# An antibody Fv against the UPF0102 protein HMPREF0378_0402

The target, UPF0102 protein HMPREF0378_0402 from Eubacteriales Family XIII. Incertae Sedis, possibly a single domain of it: MKDKKLLGYYGEEMAAGMLYAQGYEILERNFRCKFGEADIICKNSKELFVVEVKTRTSMRYGRPAENVGSNKQNKLKKIGRFYILSNKINNLSIRFQVVEILIRQNYFCF

The starting Fv: VH: QVQLVQSGAEVKKPGASVKVSCKASGYTFTNYNISWVRQAPGQGLEWMGWIDPKRDLDNYAQKLQGRVTMTTDTSTSTAYMELRSLRSDDTAVYYCARRVGLFTFTNALWGRGTLVTVSS VL: DIQMTQSPSSVSASVGDRVTITCRASQGINNFLAWYQQKPGKAPKLLIYAATSLQSGVPSRFSGSGSGTDFTLTISSLQPEDFATYYCQQTFNTPFTFGGGTKVEIK

Predicted complex (target, then binder):
Amino acid sequence: MKDKKLLGYYGEEMAAGMLYAQGYEILERNFRCKFGEADIICKNSKELFVVEVKTRTSMRYGRPAENVGSNKQNKLKKIGRFYILSNKINNLSIRFQVVEILIRQNYFCF
Amino acid sequence: QVQLVQSGAEVKKPGASVKVSCKASGYTFTNYNISWVRQAPGQGLEWMGWIDPKRDLDNYAQKLQGRVTMTTDTSTSTAYMELRSLRSDDTAVYYCARRVGLFTFTNALWGRGTLVTVSS
Amino acid sequence: DIQMTQSPSSVSASVGDRVTITCRASQGINNFLAWYQQKPGKAPKLLIYAATSLQSGVPSRFSGSGSGTDFTLTISSLQPEDFATYYCQQTFNTPFTFGGGTKVEIK
């Protein structure tokens, strides 16, 4: 509902800000193409990252990366290849990354 | 060429409502949220809330909840802020602002402001 | 609400001086801090976003530093056009509060 949408909205903003603070260049937000949707596309000097943001109010089973299946990773890599080709980007390899944002009592936790 | 054009100054009595408009041009209106910020005479800046025209989503400062409504009309690329049950301490310049690029909470493009005076 | 305490409230300085303005958050806000310049009768102008990143078109004499709770805006060599009031704003959590402002006056 609205609270879930706001949670996701703020989580994506937080993730973009933290990636930027870590030195990544933010290229896209909510990128859509024929292979699906990516929450964030960013890069450093070597790699293009296709990022999925997960926003929660509590910790759950396992680590975030452990809960992402190979089929979804392959889908996100296809999105990255499409982005590279469409924007004529050279010399970057593609990497999938999950960023998980934990929100507690109106505070973001990483 | 990218700009936000706000409606003109208004004088209101306590208890009335005001609706300020903010027309965007030179960019794709639905790609950016719009924030509203006000400034009482001689005072600092106060964040009021934001609206995302694409996601039909808004969020208001808690102190204004119940008195403020933010809307958009995508056919005219215009954002609106309505403040109801006006009090004299609502006298302020009201700004609309658009976010910086890929960061939705920091504002780089600002309207010139709309003075709203509330007096008996 | 996150309170943003800005100091000094005003400063009087000469052209060429280094001016430092501080902003303190009542809780950690990581790098989610912006600096704005506002001249009388005008809308705010973004100077710095993400605590340290210079907005396009802003002169390099402006710089931002800090993270967490303590932030600084520095004007390395004050110019006549820098007469203005400066505000910080946190964008970590709603309401996205501003500091109280620092008025910079040229002697």
């Amino acid at each position: 509902m609205k609270d879930k949408k706001l949670l996701g909205y703020y989580g994506e903003e937080m993730a973009a800000g933290m990636l930027y603070a870590q030195g990544y260049e933010i290229l896209e937000r909510n990128f859509r193409c024929k292979f699906g949707e990516a929450d964030i596309i960013c890069k450093n000097s070597k790699e293009l990252f296709v990022v999925e943001v997960k926003t929660r109010t509590s910790m759950r089973y396992g680590r975030p990366a452990e809960n992402v299946g190979s089929n979804k990773q392959n889908k996100l890599k296809k999105i990255g290849r499409f982005y590279i080709l469409s924007n004529k980007i050279n010399n970057l390899s593609i990497r999938f990354q999950v960023v998980e944002i934990l929100i507690r009592q109106n505070y973001f936790c990483f | 060429q990218v700009q936000l054009v706000q409606s003109g100054a208004e004088v209101k009595k306590p208890g009335a409502s005001v609706k300020v408009s903010c027309k965007a041009s030179g960019y794709t209106f639905t790609n950016y949220n719009i924030s509203w910020v006000r400034q009482a005479p001689g005072q600092g800046l106060e964040w009021m809330g934001w609206i995302d025209p694409k996601r039909d989503l808004d969020n208001y400062a808690q102190k204004l909840q119940g008195r403020v409504t933010m809307t958009t009309d995508t056919s005219t690329s215009t954002a609106y802020m309505e403040l109801r049950s006006l009090r004299s301490d609502d006298t302020a310049v009201y700004y609309c602002a658009r976010r910086v690029g890929l960061f939705t909470f920091t504002n780089a493009l600002w309207g010139r402001g709309t003075l709203v005076t509330v007096s008996s | 609400d996150i309170q943003m305490t800005q100091s000094p409230s005003s400063v009087s300085a000469s052209v060429g001086d280094r001016v430092t303005i501080t902003c303190r958050a009542s809780q950690g806000i990581n790098n989610f801090l912006a600096w704005y310049q506002q001249k009388p009768g005008k809308a705010p102008k973004l100077l710095i976003y993400a605590a340290t990143s210079l907005q396009s078109g802003v002169p390099s004499r402006f710089s931002g530093s800090g993270s967490g709770t303590d932030f600084t805006l520095t004007i390395s060599s004050l110019q006549p056009e820098d007469f203005a009031t400066y505000y910080c704003q946190q964008t970590f959590n709603t309401p996205f509060t501003f500091g109280g402002g620092t008025k910079v006056e040229i002697k």

The site centres on a helix near the target's N-terminus and extends to a neighbouring strand and loops. The heavy chain covers target Leu6, Tyr9 and Tyr10 with CDR-H2, and reaches past Glu13 to Ile26 and Arg29 with CDR-H3. The light chain meets target Tyr10, Met14, Met18 and Tyr20.

All structures and binding outcomes here are predictions, untested by experiment. Numbering is sequential along each chain; binder residues are marked heavy or light, and unmarked residues are the target's. Each trial is compared with the reference, the best design so far.

## CDR-H2 along the target helix

Trial 1 puts leucine in place of heavy Asn59, which rests against Leu6 and Tyr10 and hydrogen-bonds to the latter. Predicted binding is much weaker, and the complex cannot be placed reliably. Leucine is similar in size but has no polar group, so the lost hydrogen bond is a likely cause.

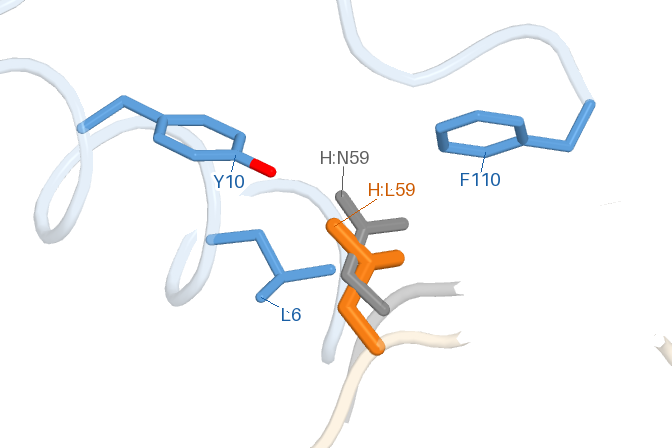
Leucine (orange) in place of heavy Asn59 (gray), with target Leu6, Tyr10 and Phe110 (blue). Each close-up shows one of several predicted models, with close polar atoms joined by dashes; a bond that most other predictions lack is treated as absent in the text.

Trial 2 has asparagine in place of heavy Arg55, glycine in place of light Phe32 and leucine in place of light Ser53. The arginine touches Tyr9, forms a salt bridge with Glu12 and hydrogen-bonds to Asn30. The phenylalanine covers Met14, Gly17 and Met18, and the serine hydrogen-bonds to Tyr20. Computed binding drops sharply, with no dependable pose. A charge, a ring and a hydroxyl go together, so their costs cannot be separated.

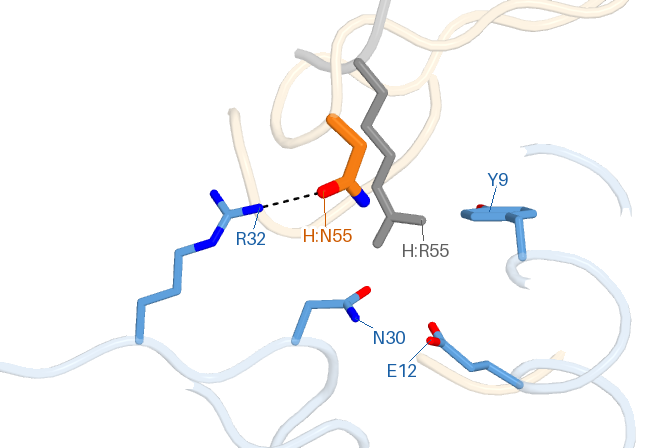
Asparagine in place of heavy Arg55, with target Tyr9, Glu12, Asn30 and Arg32.

## CDR-H3 from helix to strand

Trial 3 tests histidine in place of heavy Phe105, whose ring lies against Tyr9, Tyr10 and Glu13. Predicted binding is far weaker. Histidine keeps Tyr9 and Glu13 but loses Tyr10, while the light chain gives up contacts with Gly17 and Met18. Heavy Lys54 and heavy Leu102 gain contacts without making up the difference. The smaller, more polar ring probably fills this space poorly.

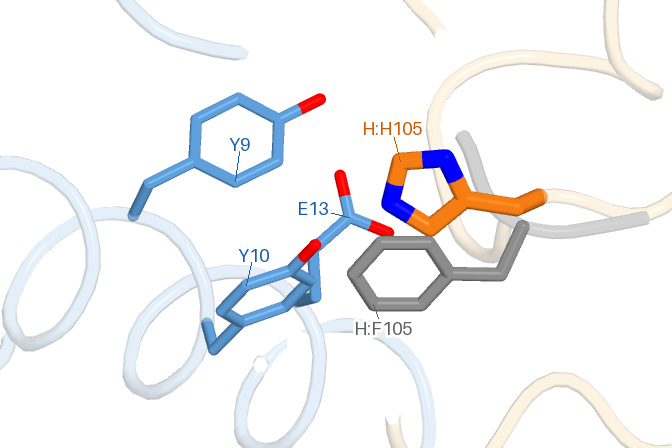
Histidine in place of heavy Phe105, with target Tyr9, Tyr10 and Glu13.

Trial 4 sets tyrosine in place of the same heavy Phe105. Computed binding goes down steeply, and the pose is uncertain. Only a hydroxyl is added, which suggests, together with the histidine result, a snug site that prefers a nonpolar ring.

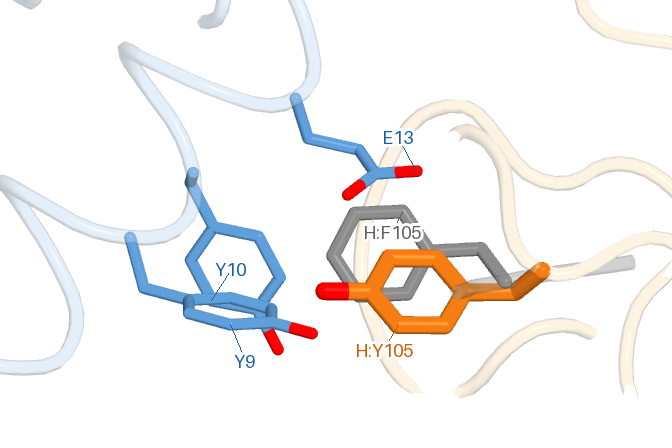
Tyrosine in place of heavy Phe105, with target Tyr9, Tyr10 and Glu13.

Trial 5 puts phenylalanine in place of heavy Leu102, which touches Ile26 and Arg29 and makes a backbone hydrogen bond with Arg29. Predicted binding is stronger, and this design becomes the reference. The ring keeps those contacts and adds Leu27 and Glu28, so broader coverage of the strand is the likely benefit. Elsewhere, light Asn31 gains a hydrogen bond to the Gly17 backbone, and heavy Arg55 loses its bond to Asn30.

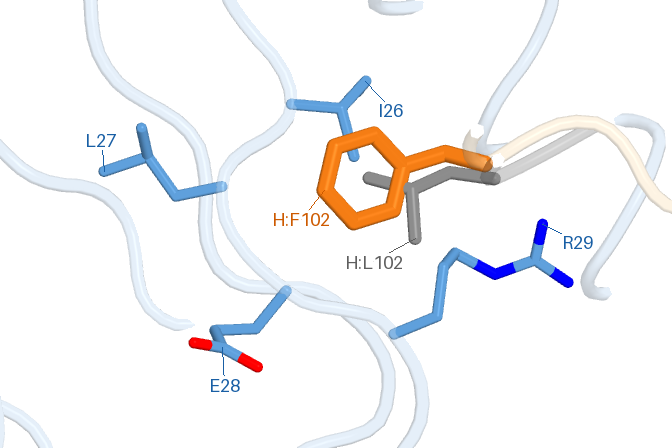
Phenylalanine in place of heavy Leu102, with target Ile26, Leu27, Glu28 and Arg29.

## Around Tyr9 and Tyr10

Trial 6 combines isoleucine in place of heavy Trp50, proline in place of heavy Asn59 and valine in place of light Phe92. The tryptophan spans Leu6, Tyr9 and Tyr10, both heavy residues hydrogen-bond to Tyr10, and the phenylalanine touches Met14. Computed binding falls a long way, leaving no trustworthy pose. Removing two rings and both hydrogen-bonding side chains could explain this, though no substitution is isolated.

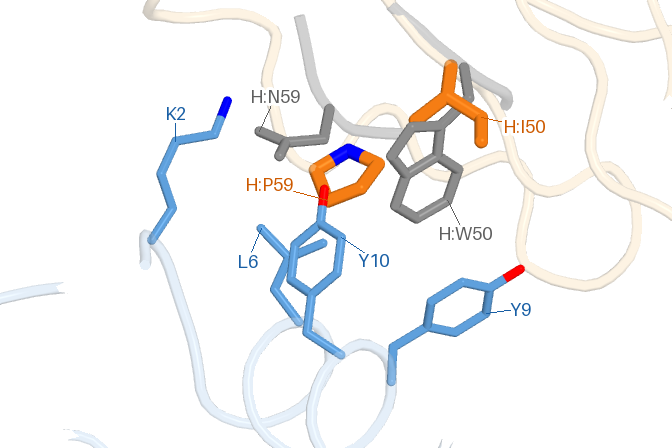
Proline in place of heavy Asn59 and isoleucine in place of heavy Trp50, laid onto the earlier pose beside target Lys2, Leu6, Tyr9 and Tyr10.

Trial 7 tries arginine in place of heavy Lys54, which has no consistent target contact. Predicted binding is essentially unchanged, and the reference stays. The arginine sits near the like-charged Arg32, while heavy Arg55 regains its bond to Asn30. These effects may be small or may cancel.

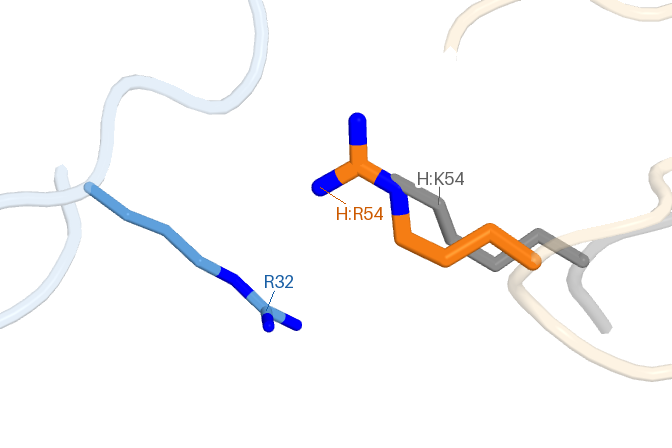
Arginine in place of heavy Lys54, with target Arg32.

Trial 8 has serine in place of heavy Asp52, which both leans on Tyr9 and hydrogen-bonds to it. The result is much weaker predicted binding. Serine makes no lasting contact, heavy Phe102 loses Ile26 and Glu28, and heavy Thr104 loses a hydrogen bond to Glu13. New salt bridges, from heavy Arg55 to Glu12 and heavy Arg99 to Glu13, do not compensate, nor does a bond from heavy Arg99 to Tyr9. The aspartate's hold on Tyr9 may help seat the wider interface.

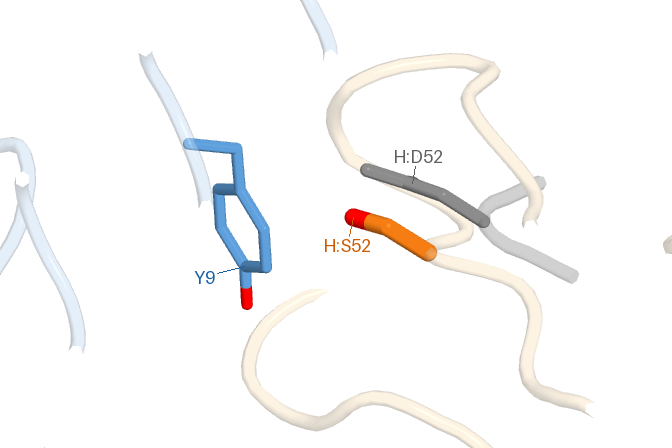
Serine in place of heavy Asp52, with target Tyr9.

## Helix and strand contacts across both chains

Trial 9 brings alanine in place of heavy Phe103, histidine in place of light Phe32 and arginine in place of light Phe96. The first ring covers Ala16, Gly17 and Tyr20, the second Met14 and Gly17, and the third Tyr10. Computed binding goes down heavily, and no clear pose emerges. Glycine and alanine leave flat helix surface suited to rings, so reduced nonpolar cover is a plausible shared cause.

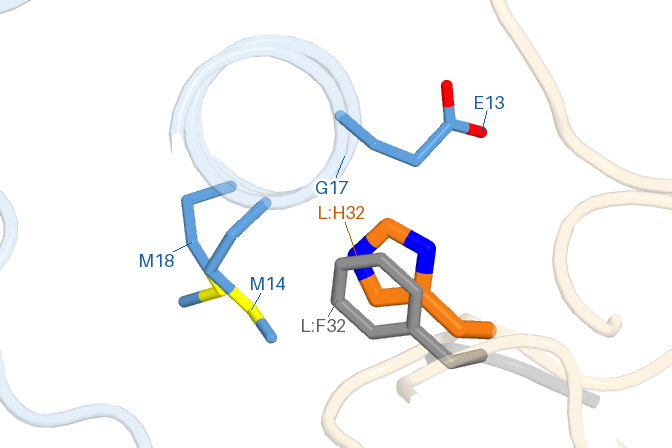
Histidine in place of light Phe32, laid onto the earlier pose beside target Glu13, Met14, Gly17 and Met18.

Trial 10 uses asparagine in place of heavy Arg55, arginine in place of heavy Phe102 and serine in place of light Phe32. The old residues touch Tyr9, the strand from Ile26 to Arg29, and Met14 and Gly17, respectively. Predicted binding is far weaker, with the placement unresolved. A positive charge near Arg29 may be unwelcome, but the loss of either ring could matter as much.

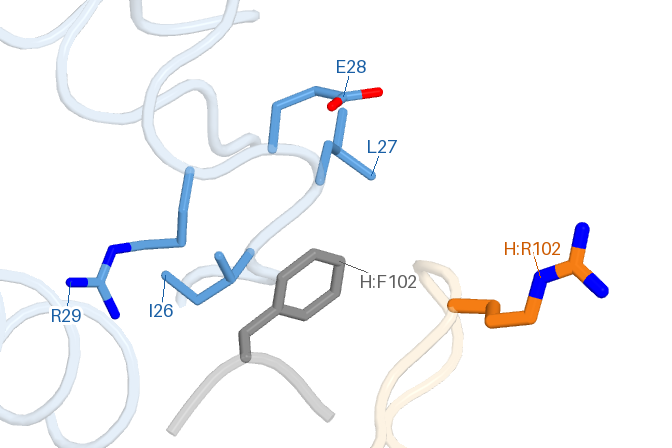
Arginine in place of heavy Phe102, laid onto the earlier pose beside target Ile26 through Arg29.

Trial 11 places valine in place of both heavy Trp50 and heavy Asn59, the hydrogen-bond partners of Tyr10, and glutamine in place of heavy Phe102 on the strand. Computed binding declines greatly, and the model settles on no reliable arrangement. Valine cannot supply either side-chain bond and glutamine offers less nonpolar surface, so both patches may suffer.

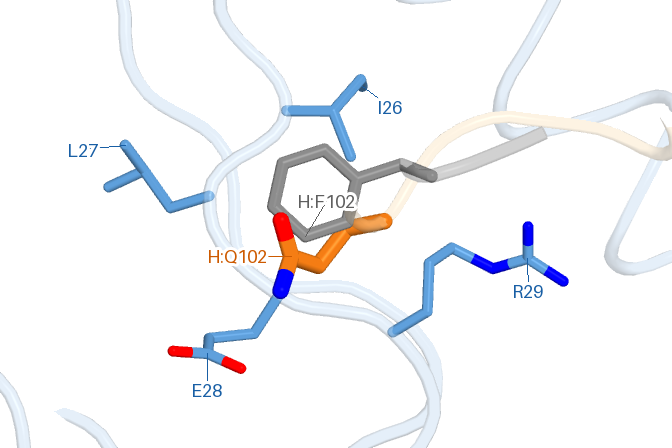
Glutamine in place of heavy Phe102, with target Ile26 through Arg29.

Trial 12 has lysine in place of heavy Arg55, valine in place of heavy Leu57 and tyrosine in place of heavy Phe102. The arginine touches Tyr9, the leucine Lys5, Leu6 and Tyr9, and the phenylalanine the strand. Predicted binding is much weaker, without a credible pose. Each substitution is conservative, which hints that exact shape matters at one or more of these positions.

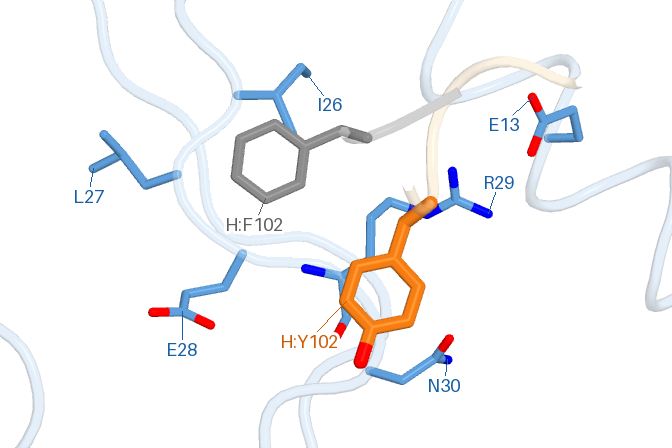
Tyrosine in place of heavy Phe102, laid onto the earlier pose beside target Glu13 and Ile26 through Asn30.

Trial 13 puts glutamate in place of heavy Asp58, which only grazes Leu6 in the reference. Computed binding holds about level, so the substitution is not kept. Glutamate forms a salt bridge with Lys2, and light Phe32 picks up Glu13. An ion pair at the edge of an interface competes with water, which may explain the lack of gain.

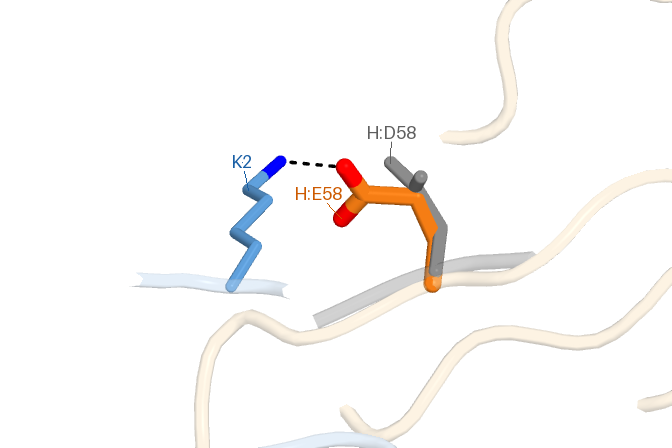
Glutamate in place of heavy Asp58, with target Lys2.

Trial 14 tests glutamine in place of heavy Trp50, leucine in place of heavy Phe102 and asparagine in place of light Phe32. These rings cover Leu6, Tyr9 and Tyr10, the strand, and Met14 and Gly17, respectively. Predicted binding is far weaker, and the pose is in doubt. Leucine undoes the gain of trial 5, and the amides probably add to the cost by replacing broad rings with smaller polar groups.

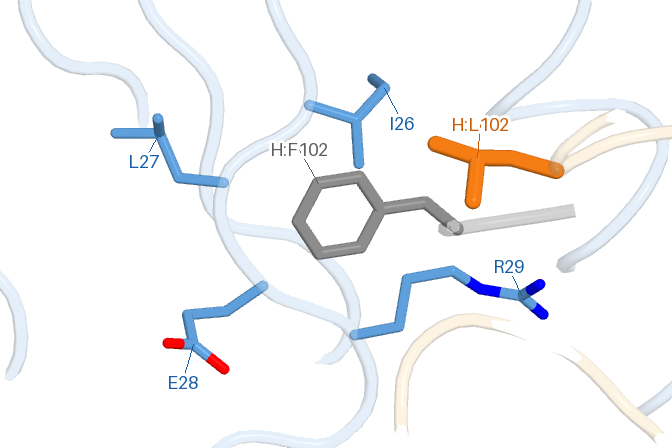
Leucine in place of heavy Phe102, with target Ile26 through Arg29.

Trial 15 combines valine in place of heavy Phe102, leucine in place of heavy Phe103 and isoleucine in place of light Tyr49. The phenylalanines cover the strand and the Ala16, Gly17 and Tyr20 patch, while the framework tyrosine just brushes Tyr20. Down goes computed binding, by a wide margin. Valine keeps only Ile26 and the backbone bond to Arg29, and leucine only Ala16, although isoleucine does settle against Tyr20. The shrunken CDR-H3 footprint suggests that these smaller side chains cannot cover the same ground.

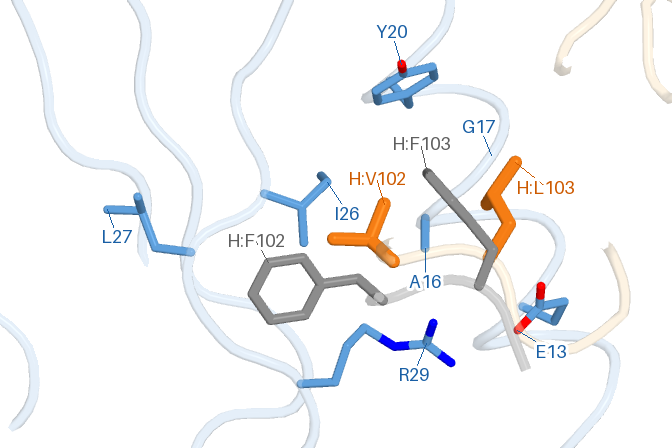
Valine in place of heavy Phe102 and leucine in place of heavy Phe103, with target Glu13, Ala16, Gly17, Tyr20, Ile26, Leu27 and Arg29.

Trial 16 has tyrosine in place of heavy Phe102 on the strand, isoleucine in place of light Tyr49 at the edge of Tyr20, and arginine in place of light Thr94, which touches Tyr10. Predicted binding is much weaker, and no firm pose results. A long, charged side chain may crowd Tyr10, but none of the three is tested alone.

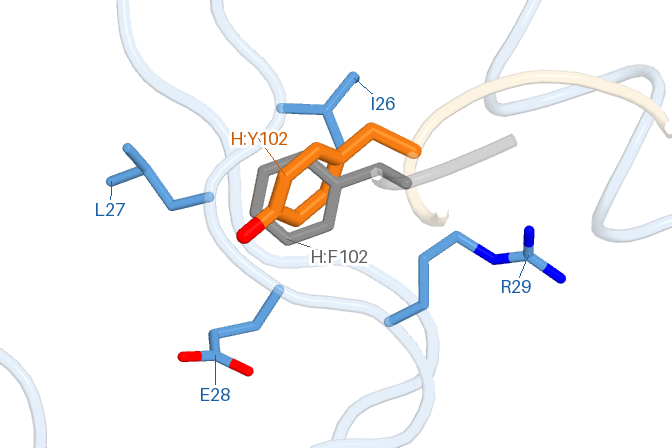
Tyrosine in place of heavy Phe102, with target Ile26 through Arg29.

## The light-chain loops and the CDR-H2 edge

Trial 17 tries serine in place of light Thr91, which makes no regular contact with the target. Computed binding barely moves, and the reference stands. Serine also stays clear of the target, so the missing methyl probably matters little. Heavy Arg55 recovers its bond to Asn30, again with no evident benefit.

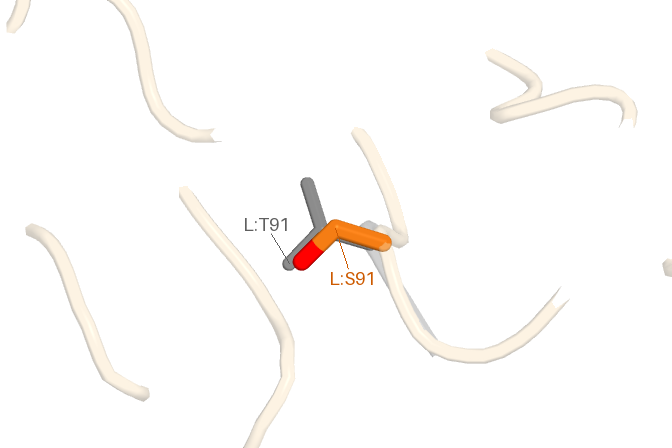
Serine in place of light Thr91, with no target residue close enough to draw.

Trial 18 brings glutamate in place of heavy Asp58, aspartate in place of heavy Asn59 and isoleucine in place of light Asn30. The old residues respectively skim Leu6, touch Leu6 and Tyr10 with a hydrogen bond to Tyr10, and rest on Met18. Computed binding goes up, and all three substitutions enter the reference. Heavy Glu58 pairs with Lys2, heavy Asp59 preserves the asparagine's contacts, and light Ile30 lies against Met18. Light Asn31 trades its Gly17 bond for contact with Ala21.

Glutamate alone made little difference in trial 13, so the gain probably involves the other two substitutions. Aspartate may accept the tyrosine's hydrogen bond more strongly, and isoleucine may suit methionine better, but their shares are unknown.

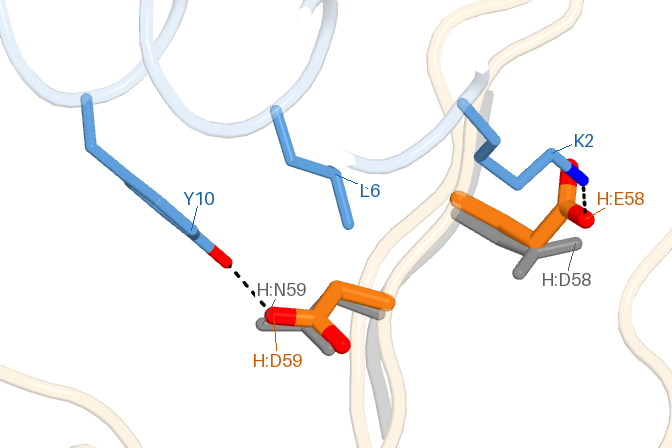
Aspartate in place of heavy Asn59 and glutamate in place of heavy Asp58, with target Lys2, Leu6 and Tyr10.

## What the target wants from a binder

The best design overall is that of trial 18, carrying heavy Glu58, heavy Asp59, heavy Phe102 and light Ile30. Its predicted binding is far stronger than the starting design's, with moderate confidence in the modelled interface.

The final Fv: VH: QVQLVQSGAEVKKPGASVKVSCKASGYTFTNYNISWVRQAPGQGLEWMGWIDPKRDLEDYAQKLQGRVTMTTDTSTSTAYMELRSLRSDDTAVYYCARRVGFFTFTNALWGRGTLVTVSS VL: DIQMTQSPSSVSASVGDRVTITCRASQGIINFLAWYQQKPGKAPKLLIYAATSLQSGVPSRFSGSGSGTDFTLTISSLQPEDFATYYCQQTFNTPFTFGGGTKVEIK

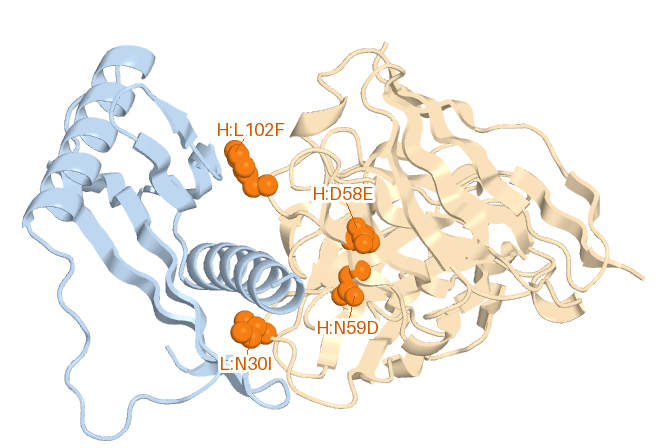
The final complex, with the target pale blue, the binder pale orange and the side chains that differ from the start as orange spheres.

The predictions favor nonpolar rings supported by well-placed hydrogen bonds. Single substitutions give the clearest evidence: phenylalanine at heavy 105 against Tyr9 and Tyr10, phenylalanine at heavy 102 along the strand, and aspartate at heavy 52 for Tyr9. Heavy 59 appears to need a short hydrogen-bonding side chain, aspartate or asparagine, for Tyr10.

They also favor keeping heavy Trp50, heavy Phe103 and light Phe32 on the helix, and a nonpolar residue at light 30 against Met18, though these changed only in combinations. Heavy 54, heavy 58 and light 91 tolerate the conservative substitutions tried.

The changes to avoid, on these predictions, are shrinking the contact rings, making them more polar, and removing hydrogen-bond partners of Tyr9 and Tyr10. Extra salt bridges are no apparent substitute for that fit.